Scientist: The target is a DUF7674 domain-containing protein from Hyphomicrobiales: MVEPPITREDMFAPLLAADESFRPLWSAFLEEWADEAELPLYIALHALDEHIQEYLEAGRNEKLDAIFSVVERWHLHGDHYVRVAATVGLLEGLQNRLGAKPDKMAALERRLGPDCRRWWKRLNRFWQGDTDALSGLADRPSSP

The starting nanobody, numbered sequentially along its chain, is: EVQLVESGGGLVQAGGSLRLSCVASGITLGYFYQAWYRQPPGNERDWVATIIGDIISYADSVKGRFTVSRDNAKNTLYLQMNSLEPEDTATYYCWDADRLIWGQGTLVTVSS

This is the structural model for those sequences.
């Protein structure tokens, strides 16, 4: 009935399935950090942000839709780490990259899934000083 | 107890320099995701710079004037601010994204 949550060890497998062209970046990350007991996955998310920005600039909407389908799963079915990583590890970086590019910002927002878009908006309020805007991010979502 | 404590803010004339520090306790900064944000009076927090592992990124408005570094031996994140302008006046915050922790901020005032 209840599926196990997506974990930090599992989260990139569906991303690579959705977009194989990310695999060289993922492999380089693994090779560079092979000696660490706990992989610093936010570095890989930073590389994913650059990858997403390249697709956005190239107008590759089908690639963006595939990636954000996976990000939607991270928000809906991820554990504590994955849900935080999907928001502050990934979306924060995208907001920072696109802050001076309102047309690109709007184009990206159109590719976000519904739950991802909710956290995108709450993250914007968090920057405005609403310290409660990220409440519940780490909690496993209950059934509504 | 886990906290980030910023210091080094103050009043400086335009064209001047300041170095901010953010000392972490209860956590290790390591190779993880830290950032500097700033909040000008009456405005939202604006992104300044991010360090993740060895990768450093800057907002366009500070590129070439501000430099981020991290000293893991001292568990301290730094922001070197050069060629300060009145528009740089803000409370500067240290952010650790992995742990969702803000510092309390340090005020920088740049007078003309």

Every structure and binding effect here is a computed prediction, and none is an experimental measurement.

What does D98->Q in the binder's CDR3 do?

Colleague: That mutant is predicted to bind far worse than the starting design, our reference. D98 rests against target Y42, whereas with glutamine the binder finds no reliable placement. The longer, uncharged side chain may not suit this spot.

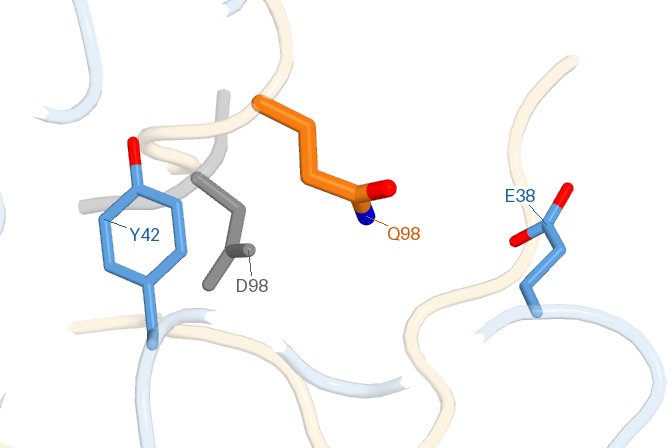
D98->Q near target E38 and Y42, with the old side chain gray, the new one orange and target residues blue. The close-ups each come from a single predicted structure, whose polar contacts are dashed; the discussion ignores those that don't recur across predictions.

Scientist: And G53->K, in CDR2?

Colleague: It scores far below the reference. G53 only grazes target I43, and the lysine mutant has no dependable binding mode. Glycine takes little room and allows unusual backbone angles, so either property might matter here.

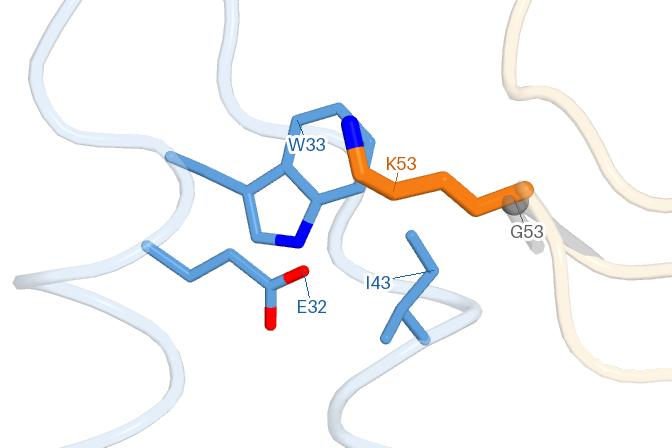
G53->K laid onto the earlier design's pose, with target E32, W33 and I43.

Scientist: What about its neighbor, I52->T?

Colleague: Predicted affinity is much lower. I52 nestles against target Y42, I43 and H46, and with threonine the complex becomes uncertain. A smaller, more polar side chain probably covers this largely hydrophobic patch less well.

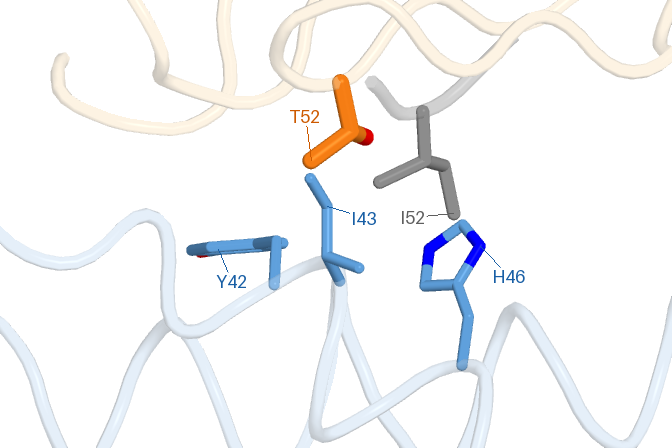
I52->T beside target Y42, I43 and H46.

Scientist: How does Y33->F in CDR1 fare?

Colleague: It is predicted to bind much worse. Binder Y33 touches target Y42 and E92 and forms a hydrogen bond with E92, while the mutant cannot be placed reliably. Phenylalanine lacks only the hydroxyl, which suggests that this site wants a polar group.

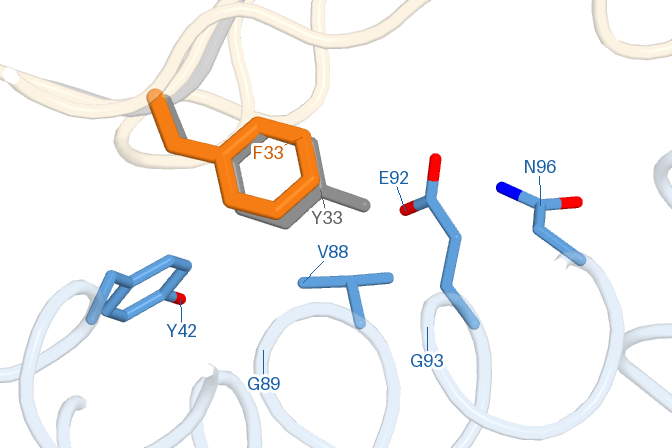
Y33->F overlaid on the earlier design's pose, near target Y42, V88, E92 and N96.

Scientist: Back in CDR3, what happens with L100->Y?

Colleague: The mutant falls far below the reference. L100 lies against target V84 and V88, a natural match of aliphatic side chains. Tyrosine leaves the binding mode unresolved, perhaps because its rigid ring fits the valines poorly.

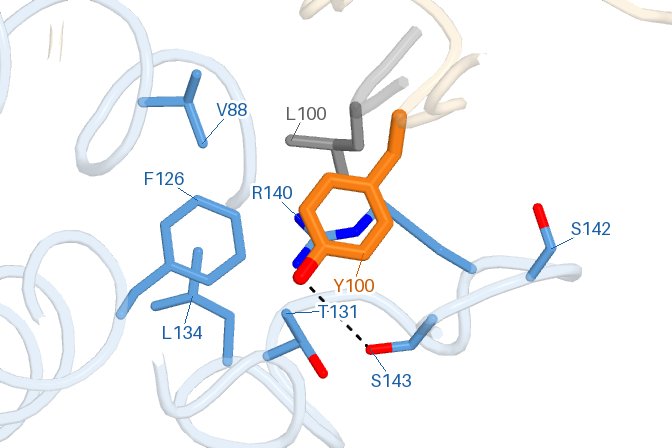
L100->Y with target V88, F126 and L134.

Scientist: And D98->Y?

Colleague: Predicted affinity drops sharply. Aspartate's contact with target Y42 gives way to a complex too uncertain to interpret. Both glutamine and tyrosine add size and remove the negative charge, so I can't say which matters more.

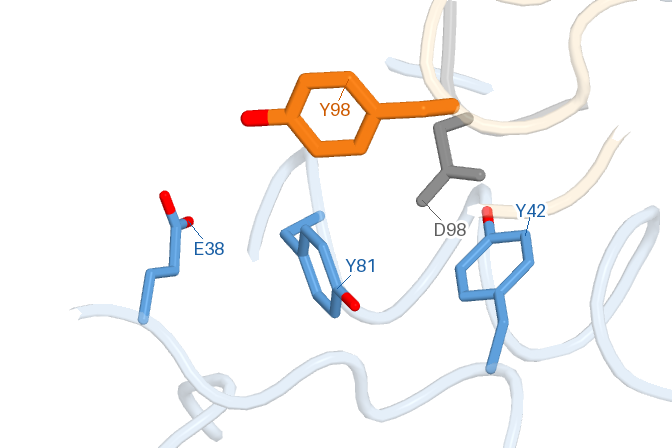
D98->Y laid onto the earlier design's pose, with target E38, Y42 and Y81.

Scientist: What does S57->Y do in CDR2?

Colleague: This one is predicted to bind worse. S57 just brushes target H46, and the tyrosine mutant settles into no clear position. A large ring may be hard to accommodate there.

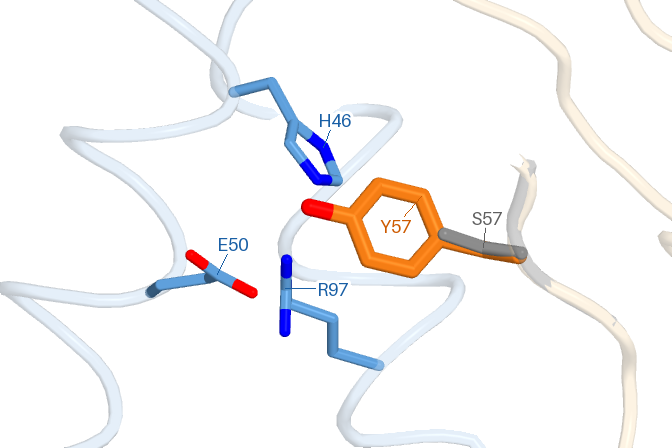
S57->Y overlaid on the earlier design's pose, near target H46, E50 and R97.

Scientist: How about L100->Q?

Colleague: It scores far below the reference, which is still the starting design. Leucine's fit against target V84 and V88 is replaced by no trustworthy arrangement. A polar amide is probably a poor partner for valines, whose side chains offer no hydrogen bonds.

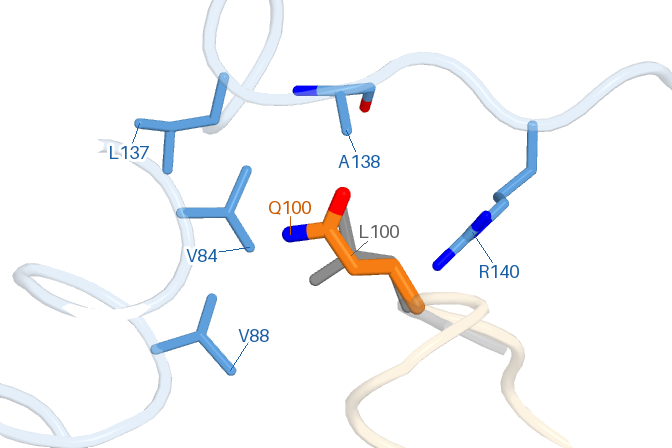
L100->Q with target V84, V88 and L137.

Scientist: And S57->D?

Colleague: That mutant is predicted to bind far better, and it becomes the reference. Where serine hardly reaches target H46, aspartate hydrogen-bonds to it and forms a salt bridge with target R97. A short, negatively charged side chain seems well matched to this histidine and arginine. Elsewhere, binder E44 loses its hydrogen bond to target Q128, but the gain apparently outweighs that.

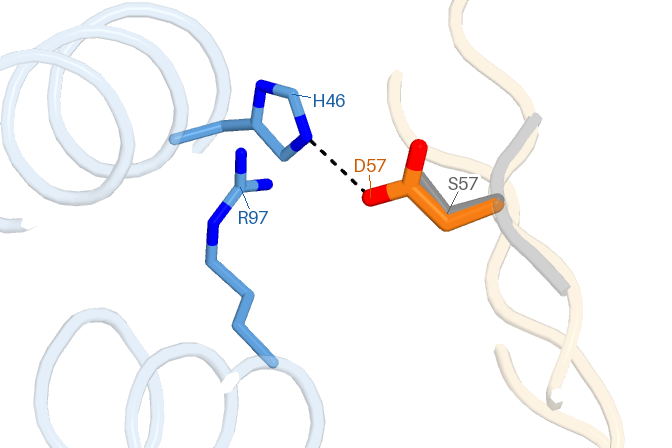
S57->D beside target H46 and R97.

Scientist: With D57 in place, what does Y33->H do?

Colleague: Predicted affinity is about the same, so we keep tyrosine. In this reference, Y33 leans on target Y42 and E92 without its earlier hydrogen bond. Histidine retains only the Y42 contact, while binder A97 picks up contact with target V88. A smaller polar ring seems acceptable, though comparison with phenylalanine is imperfect because that mutant lacks D57.

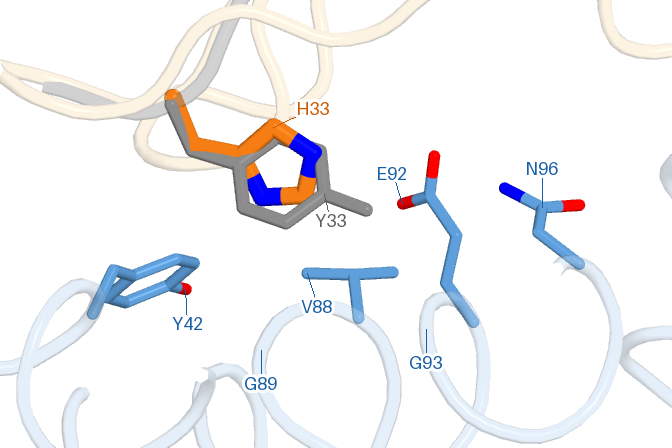
Y33->H among target Y42, V88, E92 and N96.

Scientist: What about L100->F?

Colleague: It is predicted to bind much worse. Leucine touches target V84 and V88, whereas phenylalanine keeps V88, leaves V84 and reaches target L134. Since both residues are hydrophobic, shape appears to matter as well as greasiness.

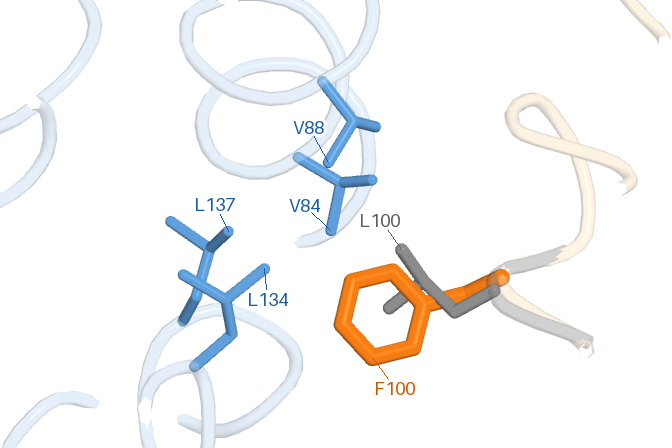
L100->F with target V84, V88, L134 and L137.

Scientist: And Y31->F, in CDR1?

Colleague: It scores roughly level with the reference and isn't carried forward. Either ring sits against target W33. Phenylalanine also touches target E36, and binder A97 meets target V88, with no evident benefit. The ring presumably does the work here, leaving the hydroxyl dispensable.

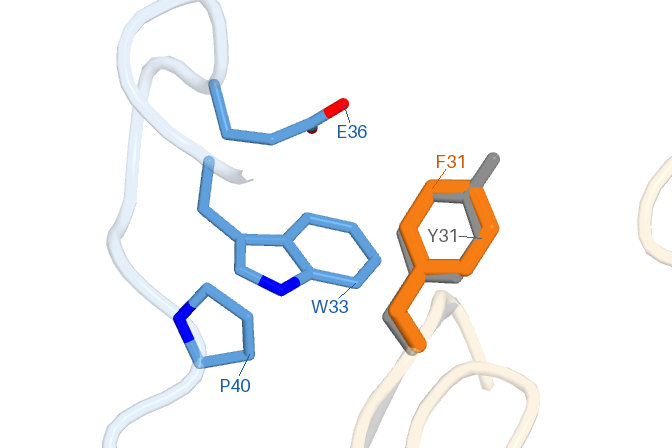
Y31->F near target W33, E36 and P40.

Scientist: How does Y33->R come out?

Colleague: Predicted affinity is higher, making this the new reference. Arginine preserves tyrosine's contacts with target Y42 and E92 and adds hydrogen bonds to the backbone of target V88 and G89. Its long chain can lie along the aromatic ring while its tip donates to backbone carbonyls, which plausibly explains the gain. Positive charge should also be welcome near E92.

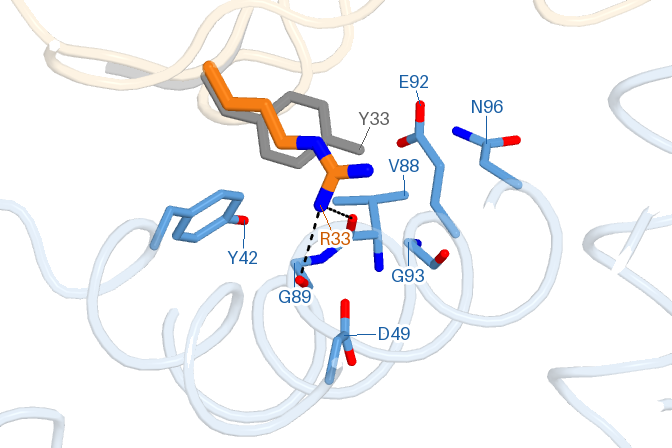
Y33->R among target Y42, V88, G89 and E92.

Scientist: With R33 and D57 carried along, what does G53->M do?

Colleague: The mutant is predicted to bind far worse. Glycine only skims target W33 and I43, whereas methionine presses against both and against P40, and binder I55 also gains contact with I43. However, binder Y31 leaves target W33, binder R33 loses its hydrogen bond to target G89, and the salt bridge from binder D57 to target R97 disappears. Added bulk seems to disturb more valuable interactions, which would fit the lysine result too.

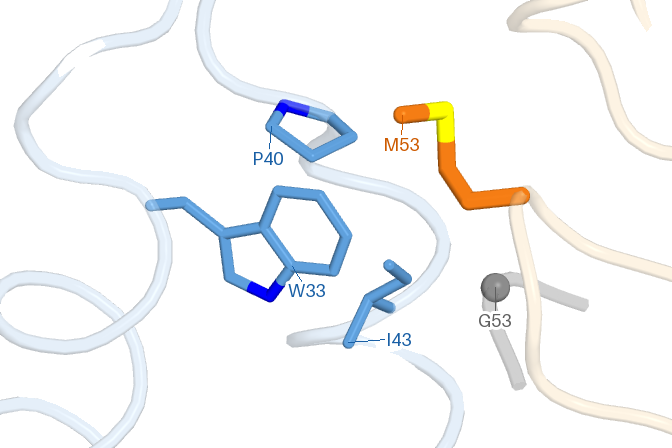
G53->M with target W33, P40 and I43.

Scientist: What about I52->L?

Colleague: Predicted affinity is essentially unchanged, and isoleucine stays. Both side chains fit against target Y42, I43 and H46. Taken with threonine, this suggests that hydrophobic bulk matters more here than the exact branching.

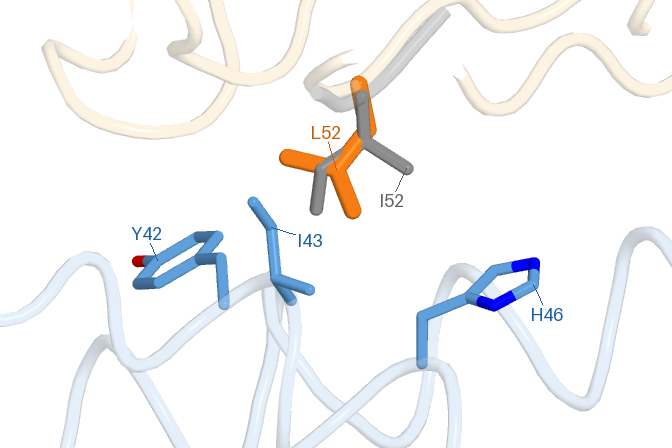
I52->L beside target Y42, I43 and H46.

Scientist: And F32->L, in CDR1?

Colleague: It scores about even with the reference, so it isn't kept. Binder F32 scarcely reaches target E38, and leucine makes no lasting contact. Binder R33 loses its hydrogen bond to target G89 and its contact with target E92, but binder D54 also stops sitting close to the like-charged target E32. Those effects may offset each other.

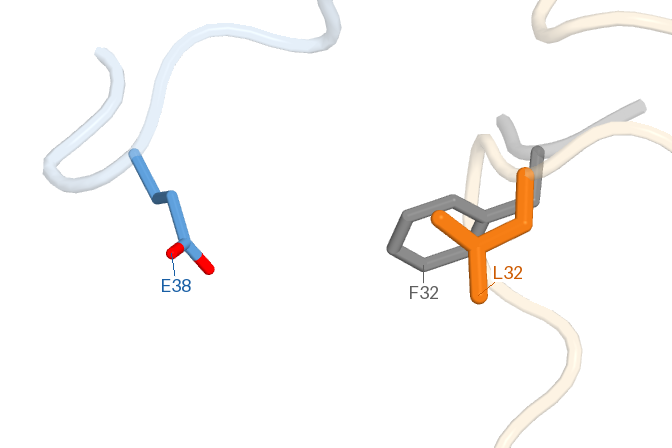
F32->L near target E38.

Scientist: What happens with R33->K?

Colleague: Lysine is predicted to bind better, and this mutant takes over as the reference. It keeps arginine's contact with target Y42 and the hydrogen bond to the V88 backbone, and gives up the one to G89. The contact with target E92 becomes a salt bridge, perhaps because the compact amine pairs with that carboxylate more easily. The unfavorable approach of binder D54 to target E32 also goes, which may contribute.

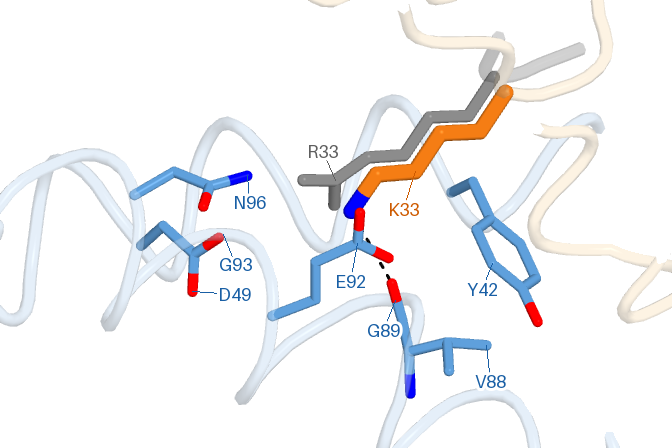
R33->K among target Y42, V88, G89 and E92.

Scientist: And L100->H?

Colleague: Predicted affinity is lower than the reference's. Histidine abandons target V84 and V88 for L134. Binder K33 gains a hydrogen bond to the target G89 backbone, and binder W95 gains contact with target V88 and E92. However, W95 loses its hydrogen bond to E92, and binder D98 leaves target Y42. As with the other replacements here, the likely problem is a poorer match to the valines.

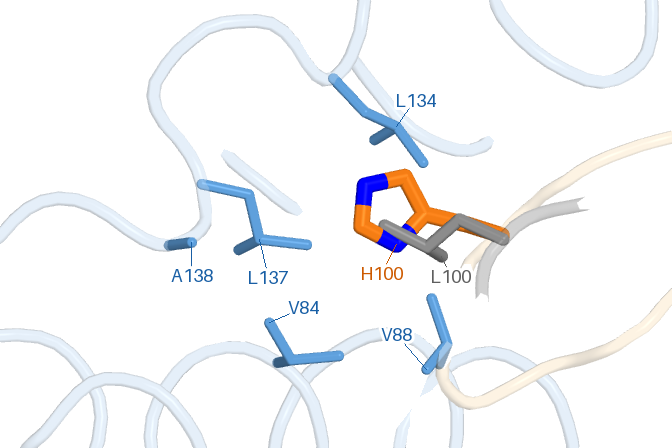
L100->H with target V84, V88, L134 and L137.

Scientist: Which design is best overall, then?

Colleague: The one carrying S57->D and Y33->K, the latter reached by way of arginine. It is predicted to bind far better than the start, and its interface is modelled with confidence. Its sequence is: EVQLVESGGGLVQAGGSLRLSCVASGITLGYFKQAWYRQPPGNERDWVATIIGDIIDYADSVKGRFTVSRDNAKNTLYLQMNSLEPEDTATYYCWDADRLIWGQGTLVTVSS

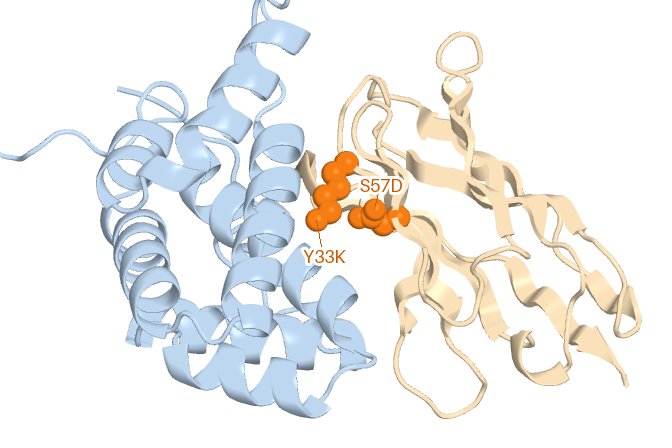
The whole final complex, with the target pale blue, the binder pale orange and the side chains that differ from the start as orange spheres.

Scientist: So what does this target want from a binder?

Colleague: The predictions favor well-placed charges alongside closely fitted hydrophobic contacts. Binder position 57 does best with aspartate, facing target H46 and R97. Position 33 does best with a long, positively charged side chain, especially lysine, which lies along target Y42 and reaches both E92 and the V88 backbone.

They also favor leucine at binder position 100 against target V84 and V88, isoleucine or leucine at 52 against target Y42, I43 and H46, and aspartate at 98 beside target Y42. Either tyrosine or phenylalanine serves at 31, against target W33.

Other parts of the interface go untested by replacement. Binder Y37 hydrogen-bonds to target E92 and N96, and binder W95 to E92. Binder W47 rests on target N96, binder W102 covers target F126 and W127, and binder R45 pairs backbone to backbone with W127.

On these predictions, avoid long side chains in place of binder G53, rings or glutamine at 100, threonine at 52, phenylalanine at 33, tyrosine at 57, and glutamine or tyrosine at 98. Be wary, too, of extra contacts that come at the expense of the existing hydrogen bonds and salt bridges.